# Antibody mutations against a PRC-barrel domain-containing protein

The target was a PRC-barrel domain-containing protein from Bacillaceae.

Target sequence: MRLSQLSGKELIDIERGQKLGVLGQTDLLFDEKTGLLKALIIPKSSWMGLKRREQDISIPWHHIETIGRDMIIVQNNKKD

Starting antibody Fv, numbered sequentially along each chain: VH: EVQLQESGPSLVKPSQTLSLTCSVTGDSKNIDLWNWIRKFPGNKLEYMGYIYSEEYINYSPSLKSRISITRDTSKNQHYLQLNSVTSEDTATYYCASGDSSKWLVMDYWGQGTTLTVSS VL: DIVMTQSHKFMSTSVGHRVSITCKASQDVMWMVAWYQQKPGQSPKLLIYWASNRHTGVPDRFTGSGSGTDFTLTISNVQSEDLADYFCQQSLFLPPTFGGGTKLEIK

Predicted starting complex, target first:
Amino acid sequence: MRLSQLSGKELIDIERGQKLGVLGQTDLLFDEKTGLLKALIIPKSSWMGLKRREQDISIPWHHIETIGRDMIIVQNNKKD
Amino acid sequence: EVQLQESGPSLVKPSQTLSLTCSVTGDSKNIDLWNWIRKFPGNKLEYMGYIYSEEYINYSPSLKSRISITRDTSKNQHYLQLNSVTSEDTATYYCASGDSSKWLVMDYWGQGTTLTVSS
Amino acid sequence: DIVMTQSHKFMSTSVGHRVSITCKASQDVMWMVAWYQQKPGQSPKLLIYWASNRHTGVPDRFTGSGSGTDFTLTISNVQSEDLADYFCQQSLFLPPTFGGGTKLEIK
């Protein structure tokens, strides 16, 4: 999967069953030594649709539960 | 196992530039995000910014015009520079970090260094 | 910036009692809330992260709960060493922001 393919997917908080919005252009942070992903970065300008956010959002990568065709599922996964 | 220690002047005059150093000792191999936070008189905490890499630095919007965060990985040090200080910048300054499993959550804090801006 | 509001600046309790410290976010922050303890003369210490996960070494009497905009730190069986300022912090929106703090006094 390419990072550009996240555009157009809807971000879903599965814990509360809430739609957080449709993503535009996103970014990834990763550990350059290991290649492990750290966070999904959602710039304030990247949201599509009716509501604009005023601040960038950062989601820990291990809270990304599923990346589907039409949606990205986030969940409060415990990772120590 | 990781220790953070802030250092720098305790007194700075208005309009001058504050420069602080965060020195890191111990096993920091799993730490890649370095934060600066300050605590004002009256007990309010303010997040100032972080550095992840020279190409990915984030600053609080209220400080963006005056703040610079840099690092020297060979010395295991991080630096805070705050320009044009006023008495409103009087605070205790902390560097802080978290292990790689916690993003933007800080489980390692320096001891803090108190800076007074006074004429 | 996302405003985190701790409605009680001061709370007082006695050893052995239960106290709950609340924190309200100005926007939905999902579960991205941490709680810190700062004892007099000390640096902040992480207690709870991601709403309900207890950090390593934190006693079981500290529990976190909530999601969305309303979050609670509960201290059961309060001990005299729990005298401290308690701060919530959201980490979903950049920059992270802190609550105004709640000073817990032990009588």

All structures and binding outcomes here came from computational prediction, not from experiments.

## Heavy Y52I

In the heavy Y52I variant, the predicted interaction with the target was weakened. In CDR-H2, Y52 had rested against target L29 and hydrogen-bonded to the backbone of target F30. Isoleucine kept only the L29 contact, and light L94 lost touch with target S58. Ring and hydroxyl had gone together, so this design could not show which mattered.

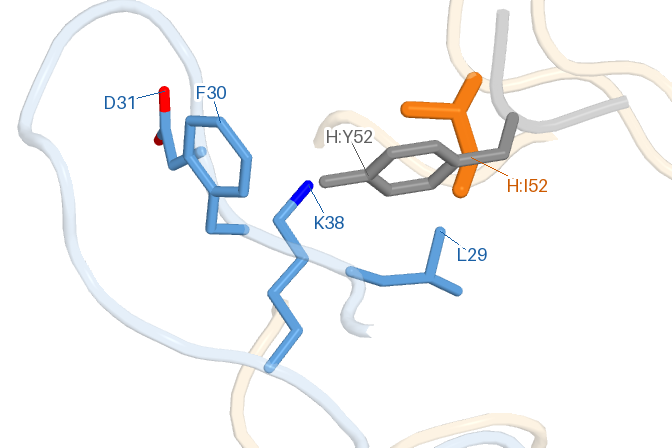
Heavy Y52I near target L29, F30, D31 and K38, with the old side chain gray, the new one orange and target residues blue. Here and below, any dashes link polar atoms that lie close in one sampled model; a bond that most other predictions lack is treated as absent in the text.

## Light L94I

The modelled interaction between the target and the light L94I variant benefited. Both side chains at this CDR-L3 position touched target D56 and S58, with backbone hydrogen bonds to Q55 and D56. Elsewhere, light M32 reached target I59, while heavy W103 left target P60. Isoleucine favors an extended backbone, which might suit this pairing, but the contacts offered no clear cause. This design became the incumbent.

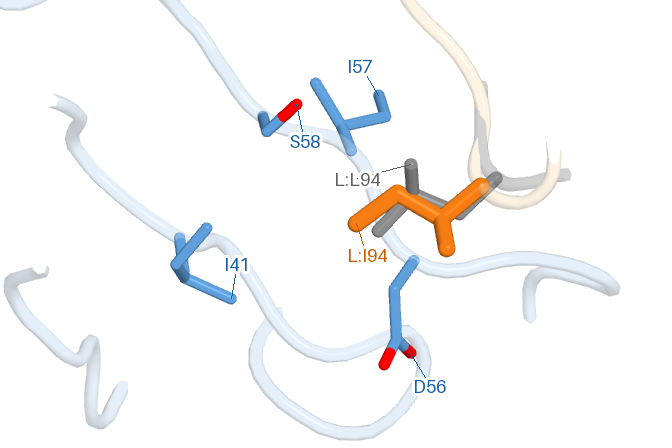
Light L94I beside target I41, D56, I57 and S58.

## Heavy E54S

The predicted verdict on heavy E54S was an impaired binder. Neither residue at this CDR-H2 position made steady contact with the target. The salt bridge from heavy D32 to target K38 disappeared, but its connection to the outcome was uncertain. The incumbent stayed.

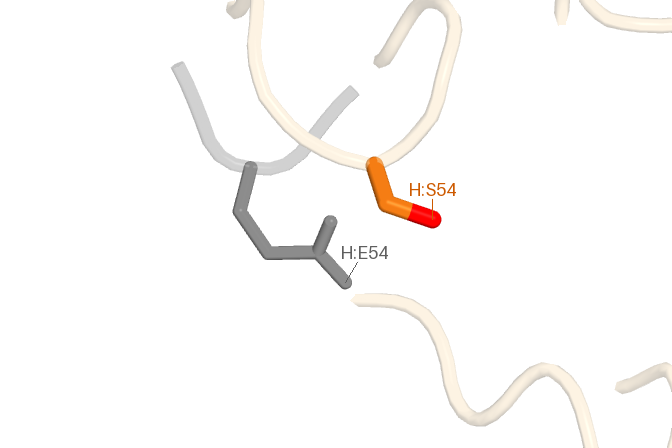
Heavy E54S, with the old binder laid onto the new pose and no target residue close enough to draw.

## Heavy Y52F

Relative to the incumbent, heavy Y52F was predicted to bind better. Phenylalanine gave up the hydrogen bond to target F30 but lay against both L29 and K38, and heavy W103 regained target P60. The hydroxyl was evidently dispensable, while a flat ring seemed to suit the nonpolar surfaces of leucine and the lysine stem. The mutation joined light L94I in the incumbent.

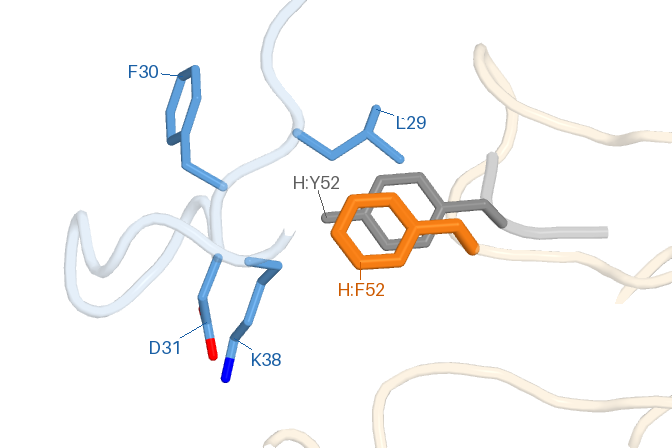
Heavy Y52F near target L29, F30, D31 and K38.

## Heavy S100P

Heavy S100P sent predicted binding downward. In CDR-H3, serine had touched target K38 and hydrogen-bonded to it. Proline kept the contact without the bond, while light W50 gained target P60. Proline restricts the backbone and has no amide hydrogen, which may have suited this loop poorly. The mutation was dropped.

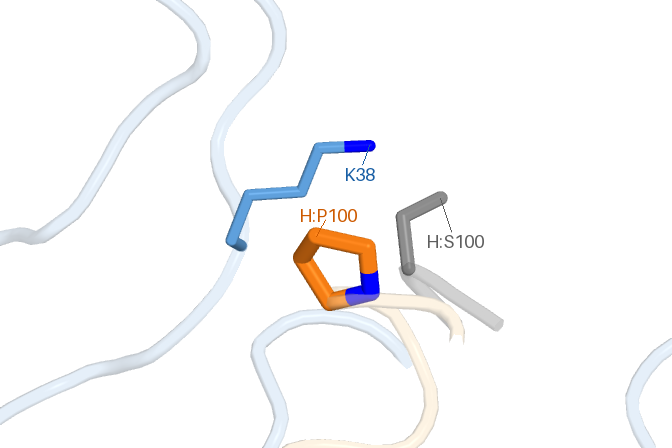
Heavy S100P beside target K38.

## Heavy E54S with F52 present

In this heavy E54S variant, the predicted interaction with the target was essentially preserved. Glutamate had lacked a steady partner, whereas serine now hydrogen-bonded to target E32. The bond brought no clear advantage, perhaps because water competes well for exposed polar groups. The earlier penalty did not recur, but the incumbent kept E54.

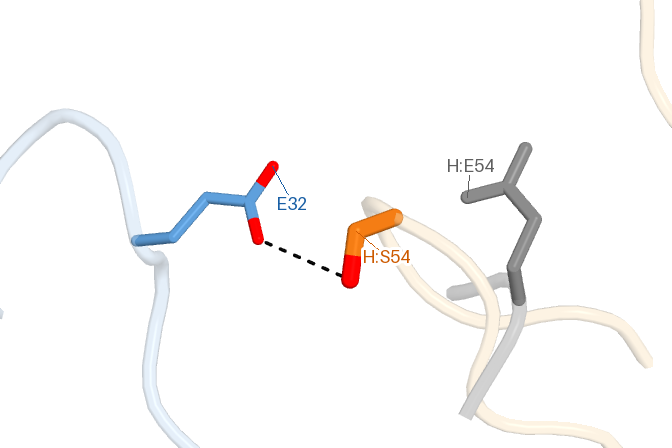
Heavy E54S near target E32, with the old binder laid onto the new pose.

## Light L92F

The modelled interaction between the target and the light L92F variant was largely unaffected. In CDR-L3, leucine had touched target I57 and paired backbones with S58. Phenylalanine did both and also reached I59, suggesting room for a larger hydrophobic group but little reward for it. L92 stayed.

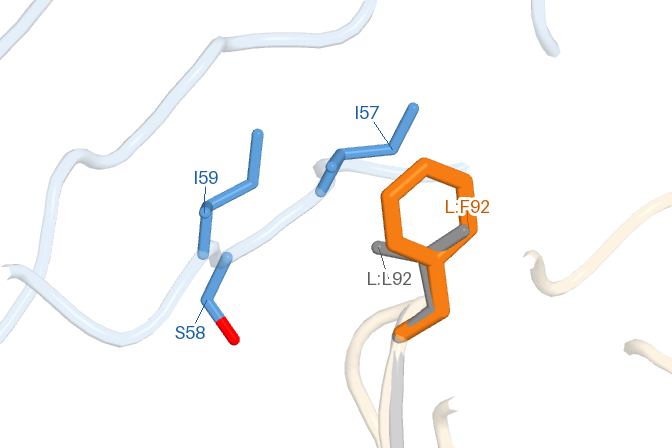
Light L92F beside target I57, S58 and I59.

## Heavy F52I

For heavy F52I, the predicted verdict was a severely impaired binder. Isoleucine held target L29 but lost the ring's contact with K38. Heavy S100 also lost its hydrogen bond to K38, although light W50 gained target P60. A short, branched side chain apparently could not replace the ring, and F52 stayed.

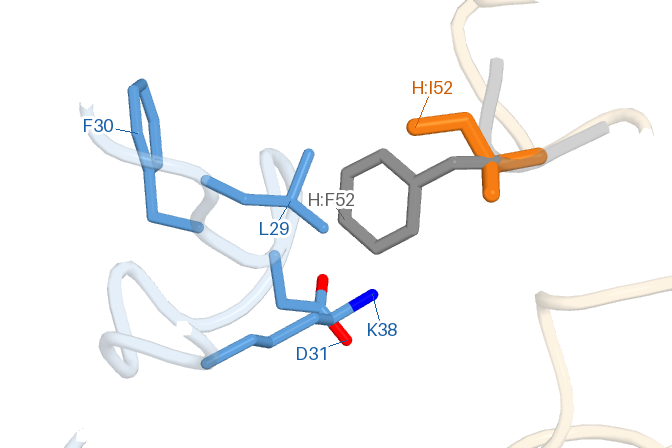
Heavy F52I near target L29, F30, D31 and K38.

## Heavy D32A

Relative to the incumbent, heavy D32A was expected to bind about the same. In CDR-H1, aspartate had formed a salt bridge with target K38, while alanine made no steady contact. The bridge may have been offset by the cost of shedding water or by repulsion from nearby target D31. Its loss therefore looked a poor explanation for the first E54S result. D32 was retained.

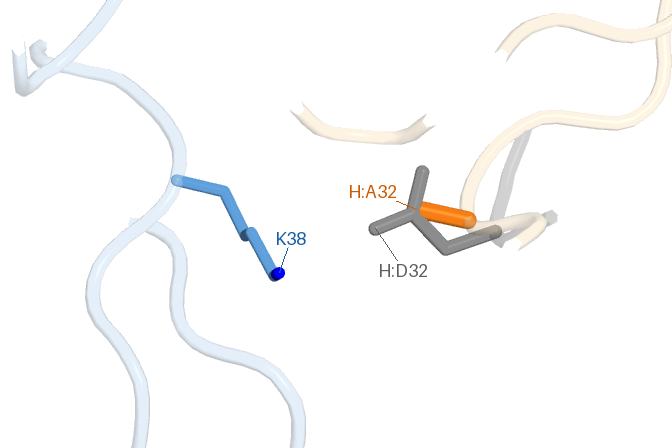
Heavy D32A beside target K38.

## Heavy K102S

Heavy K102S moved predicted binding upward. This CDR-H3 lysine had no steady partner, but serine hydrogen-bonded to target K79. Heavy D107 also formed a salt bridge with K79, light Y49 bonded to its backbone, and light W31 reached target D13. Removing a long, positive side chain plausibly let the target's lysine-bearing tail approach. The incumbent now carried heavy Y52F+K102S and light L94I.

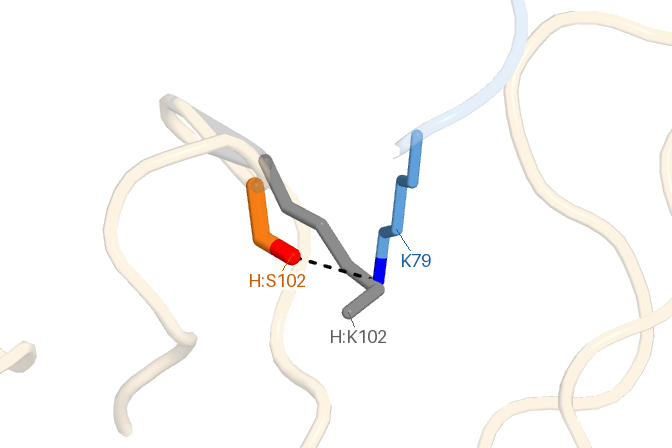
Heavy K102S beside target K79.

## Light L92T

In the light L92T variant, the predicted interaction with the target was weakened. Threonine kept leucine's contact with target I57 and the backbone bond to S58. However, light I2 lost its packing against target Q55, light I94 left I57, and light M32 traded H63 for I59. Heavy S100 gained a backbone hydrogen bond to target K38. A smaller, polar residue probably supported this hydrophobic patch less well, and L92 stayed.

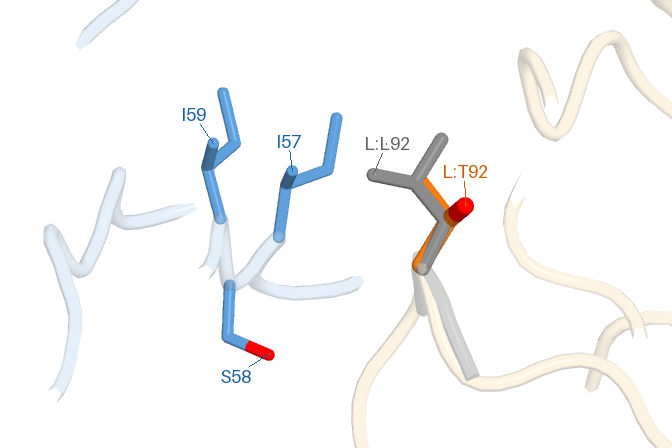
Light L92T beside target I57, S58 and I59.

## Light L92F with heavy S102 present

The modelled interaction between the target and this light L92F variant was again about unchanged. Phenylalanine matched leucine's contacts with target I57 and S58, this time without I59. Heavy S100 gained a backbone bond to target K38, and light M30 reached target D13. Either large hydrophobic residue seemed adequate, and the incumbent stood.

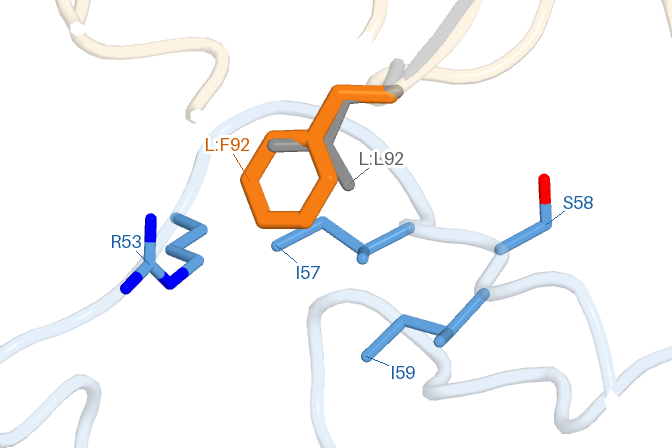
Light L92F near target R53, I57, S58 and I59.

## Heavy S100Y

The predicted verdict on heavy S100Y was a roughly equivalent binder. In the incumbent, serine now only grazed target K38. Tyrosine reached target L36 and D80, hydrogen-bonded to D80 and made a backbone bond to K38, while heavy F52 gained target F30. The contacts did not explain why this added nothing, and S100 stayed.

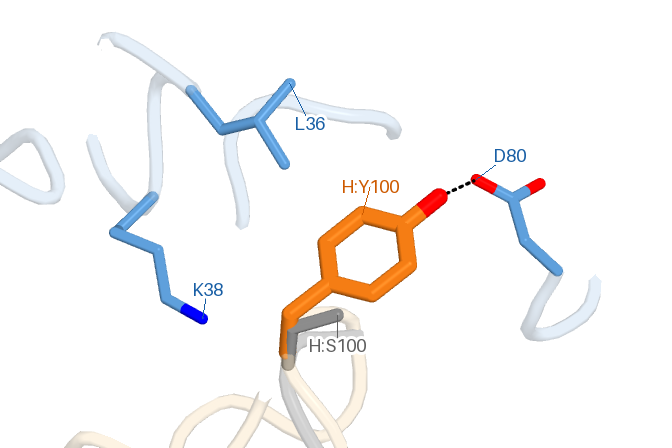
Heavy S100Y among target L36, K38 and D80.

## Heavy F52I with S102 present

Relative to the incumbent, heavy F52I was again predicted to bind far worse. Isoleucine kept target L29 and lost K38. Light W31 left target D13 and light I94 left I57, although light M30 gained D13. Heavy S100 gained a backbone bond to target K38 this time, pointing to the missing ring as the likelier common cause. F52 stayed.

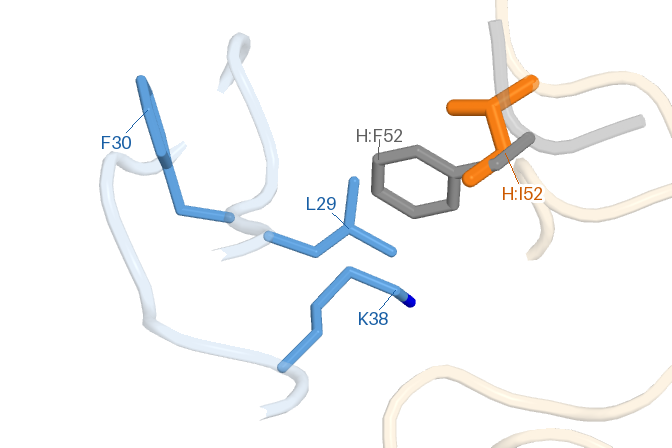
Heavy F52I near target L29, F30 and K38.

## Light F93Q

Light F93Q drove predicted binding sharply downward. In CDR-L3, phenylalanine had lain against target Q55 and I57. The glutamine variant could not be placed reliably on the target, so its contacts were unknown. The ring may have anchored the loop in a way a flexible, polar side chain could not. The mutation was dropped.

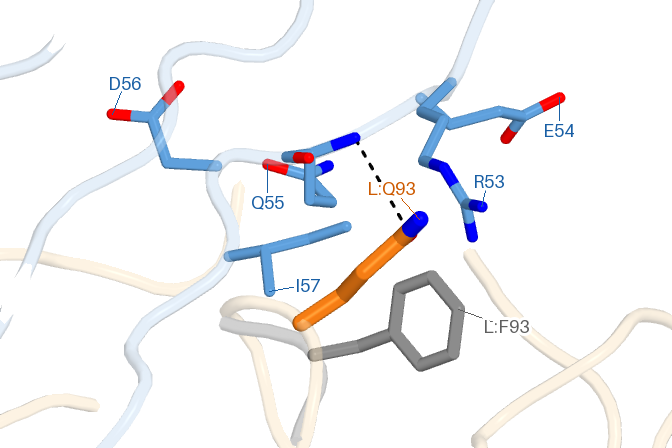
Light F93Q near target R53, E54, Q55, D56 and I57.

## Light I94L

In the light I94L variant, the predicted interaction with the target was about preserved. Leucine lost the contact isoleucine now made with target I57, but kept D56, S58 and the backbone bonds to Q55 and D56. Heavy F52 gained target F30. Isoleucine's earlier advantage thus seemed to depend on context, and the incumbent kept I94.

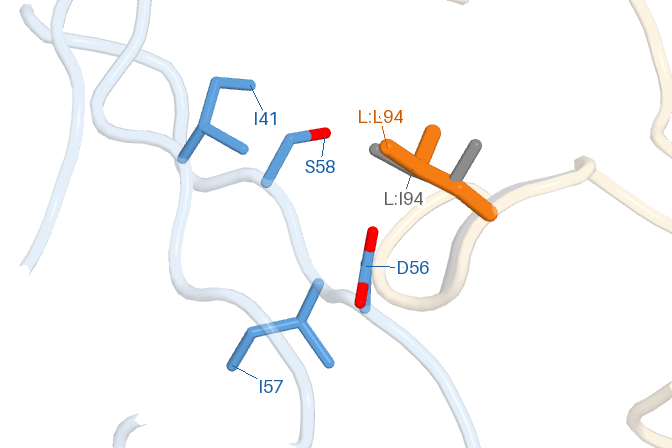
Light I94L beside target I41, D56, I57 and S58.

## The resulting design

The best design carried heavy Y52F+K102S and light L94I. It had a confidently modelled interface and was predicted to bind far better than the starting antibody.

Its sequence: VH: EVQLQESGPSLVKPSQTLSLTCSVTGDSKNIDLWNWIRKFPGNKLEYMGYIFSEEYINYSPSLKSRISITRDTSKNQHYLQLNSVTSEDTATYYCASGDSSSWLVMDYWGQGTTLTVSS VL: DIVMTQSHKFMSTSVGHRVSITCKASQDVMWMVAWYQQKPGQSPKLLIYWASNRHTGVPDRFTGSGSGTDFTLTISNVQSEDLADYFCQQSLFIPPTFGGGTKLEIK

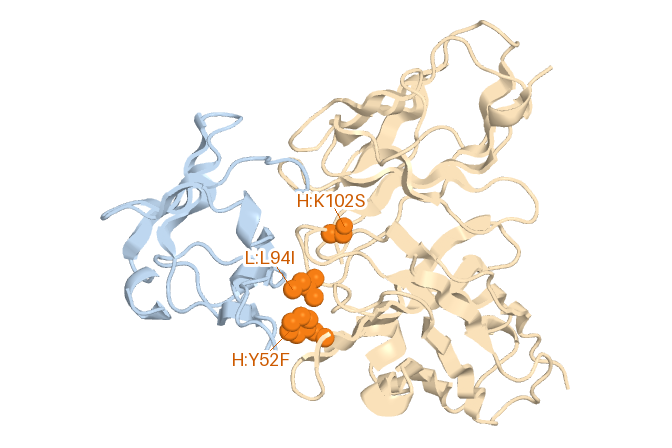
The final complex, with the target pale blue, the binder pale orange and side chains changed from the start as orange spheres.

## What this target wanted

The predictions favored an aromatic ring at heavy 52, best as phenylalanine against target L29 and K38, and a small polar serine at heavy 102 beside target K79. Along target Q55 to S58, they favored backbone pairing with CDR-L3, with leucine or phenylalanine at light 92, phenylalanine at light 93, and isoleucine or, in the final context, leucine at light 94.

Heavy Y56 and W103 also covered target L29, while light W31, M32 and W50 surrounded target H63, though none was mutated to test its importance.

The predictions argued against isoleucine at heavy 52, proline at heavy 100, lysine at heavy 102, threonine at light 92 and glutamine at light 93. Extra contacts from heavy S54 or Y100 brought no predicted gain.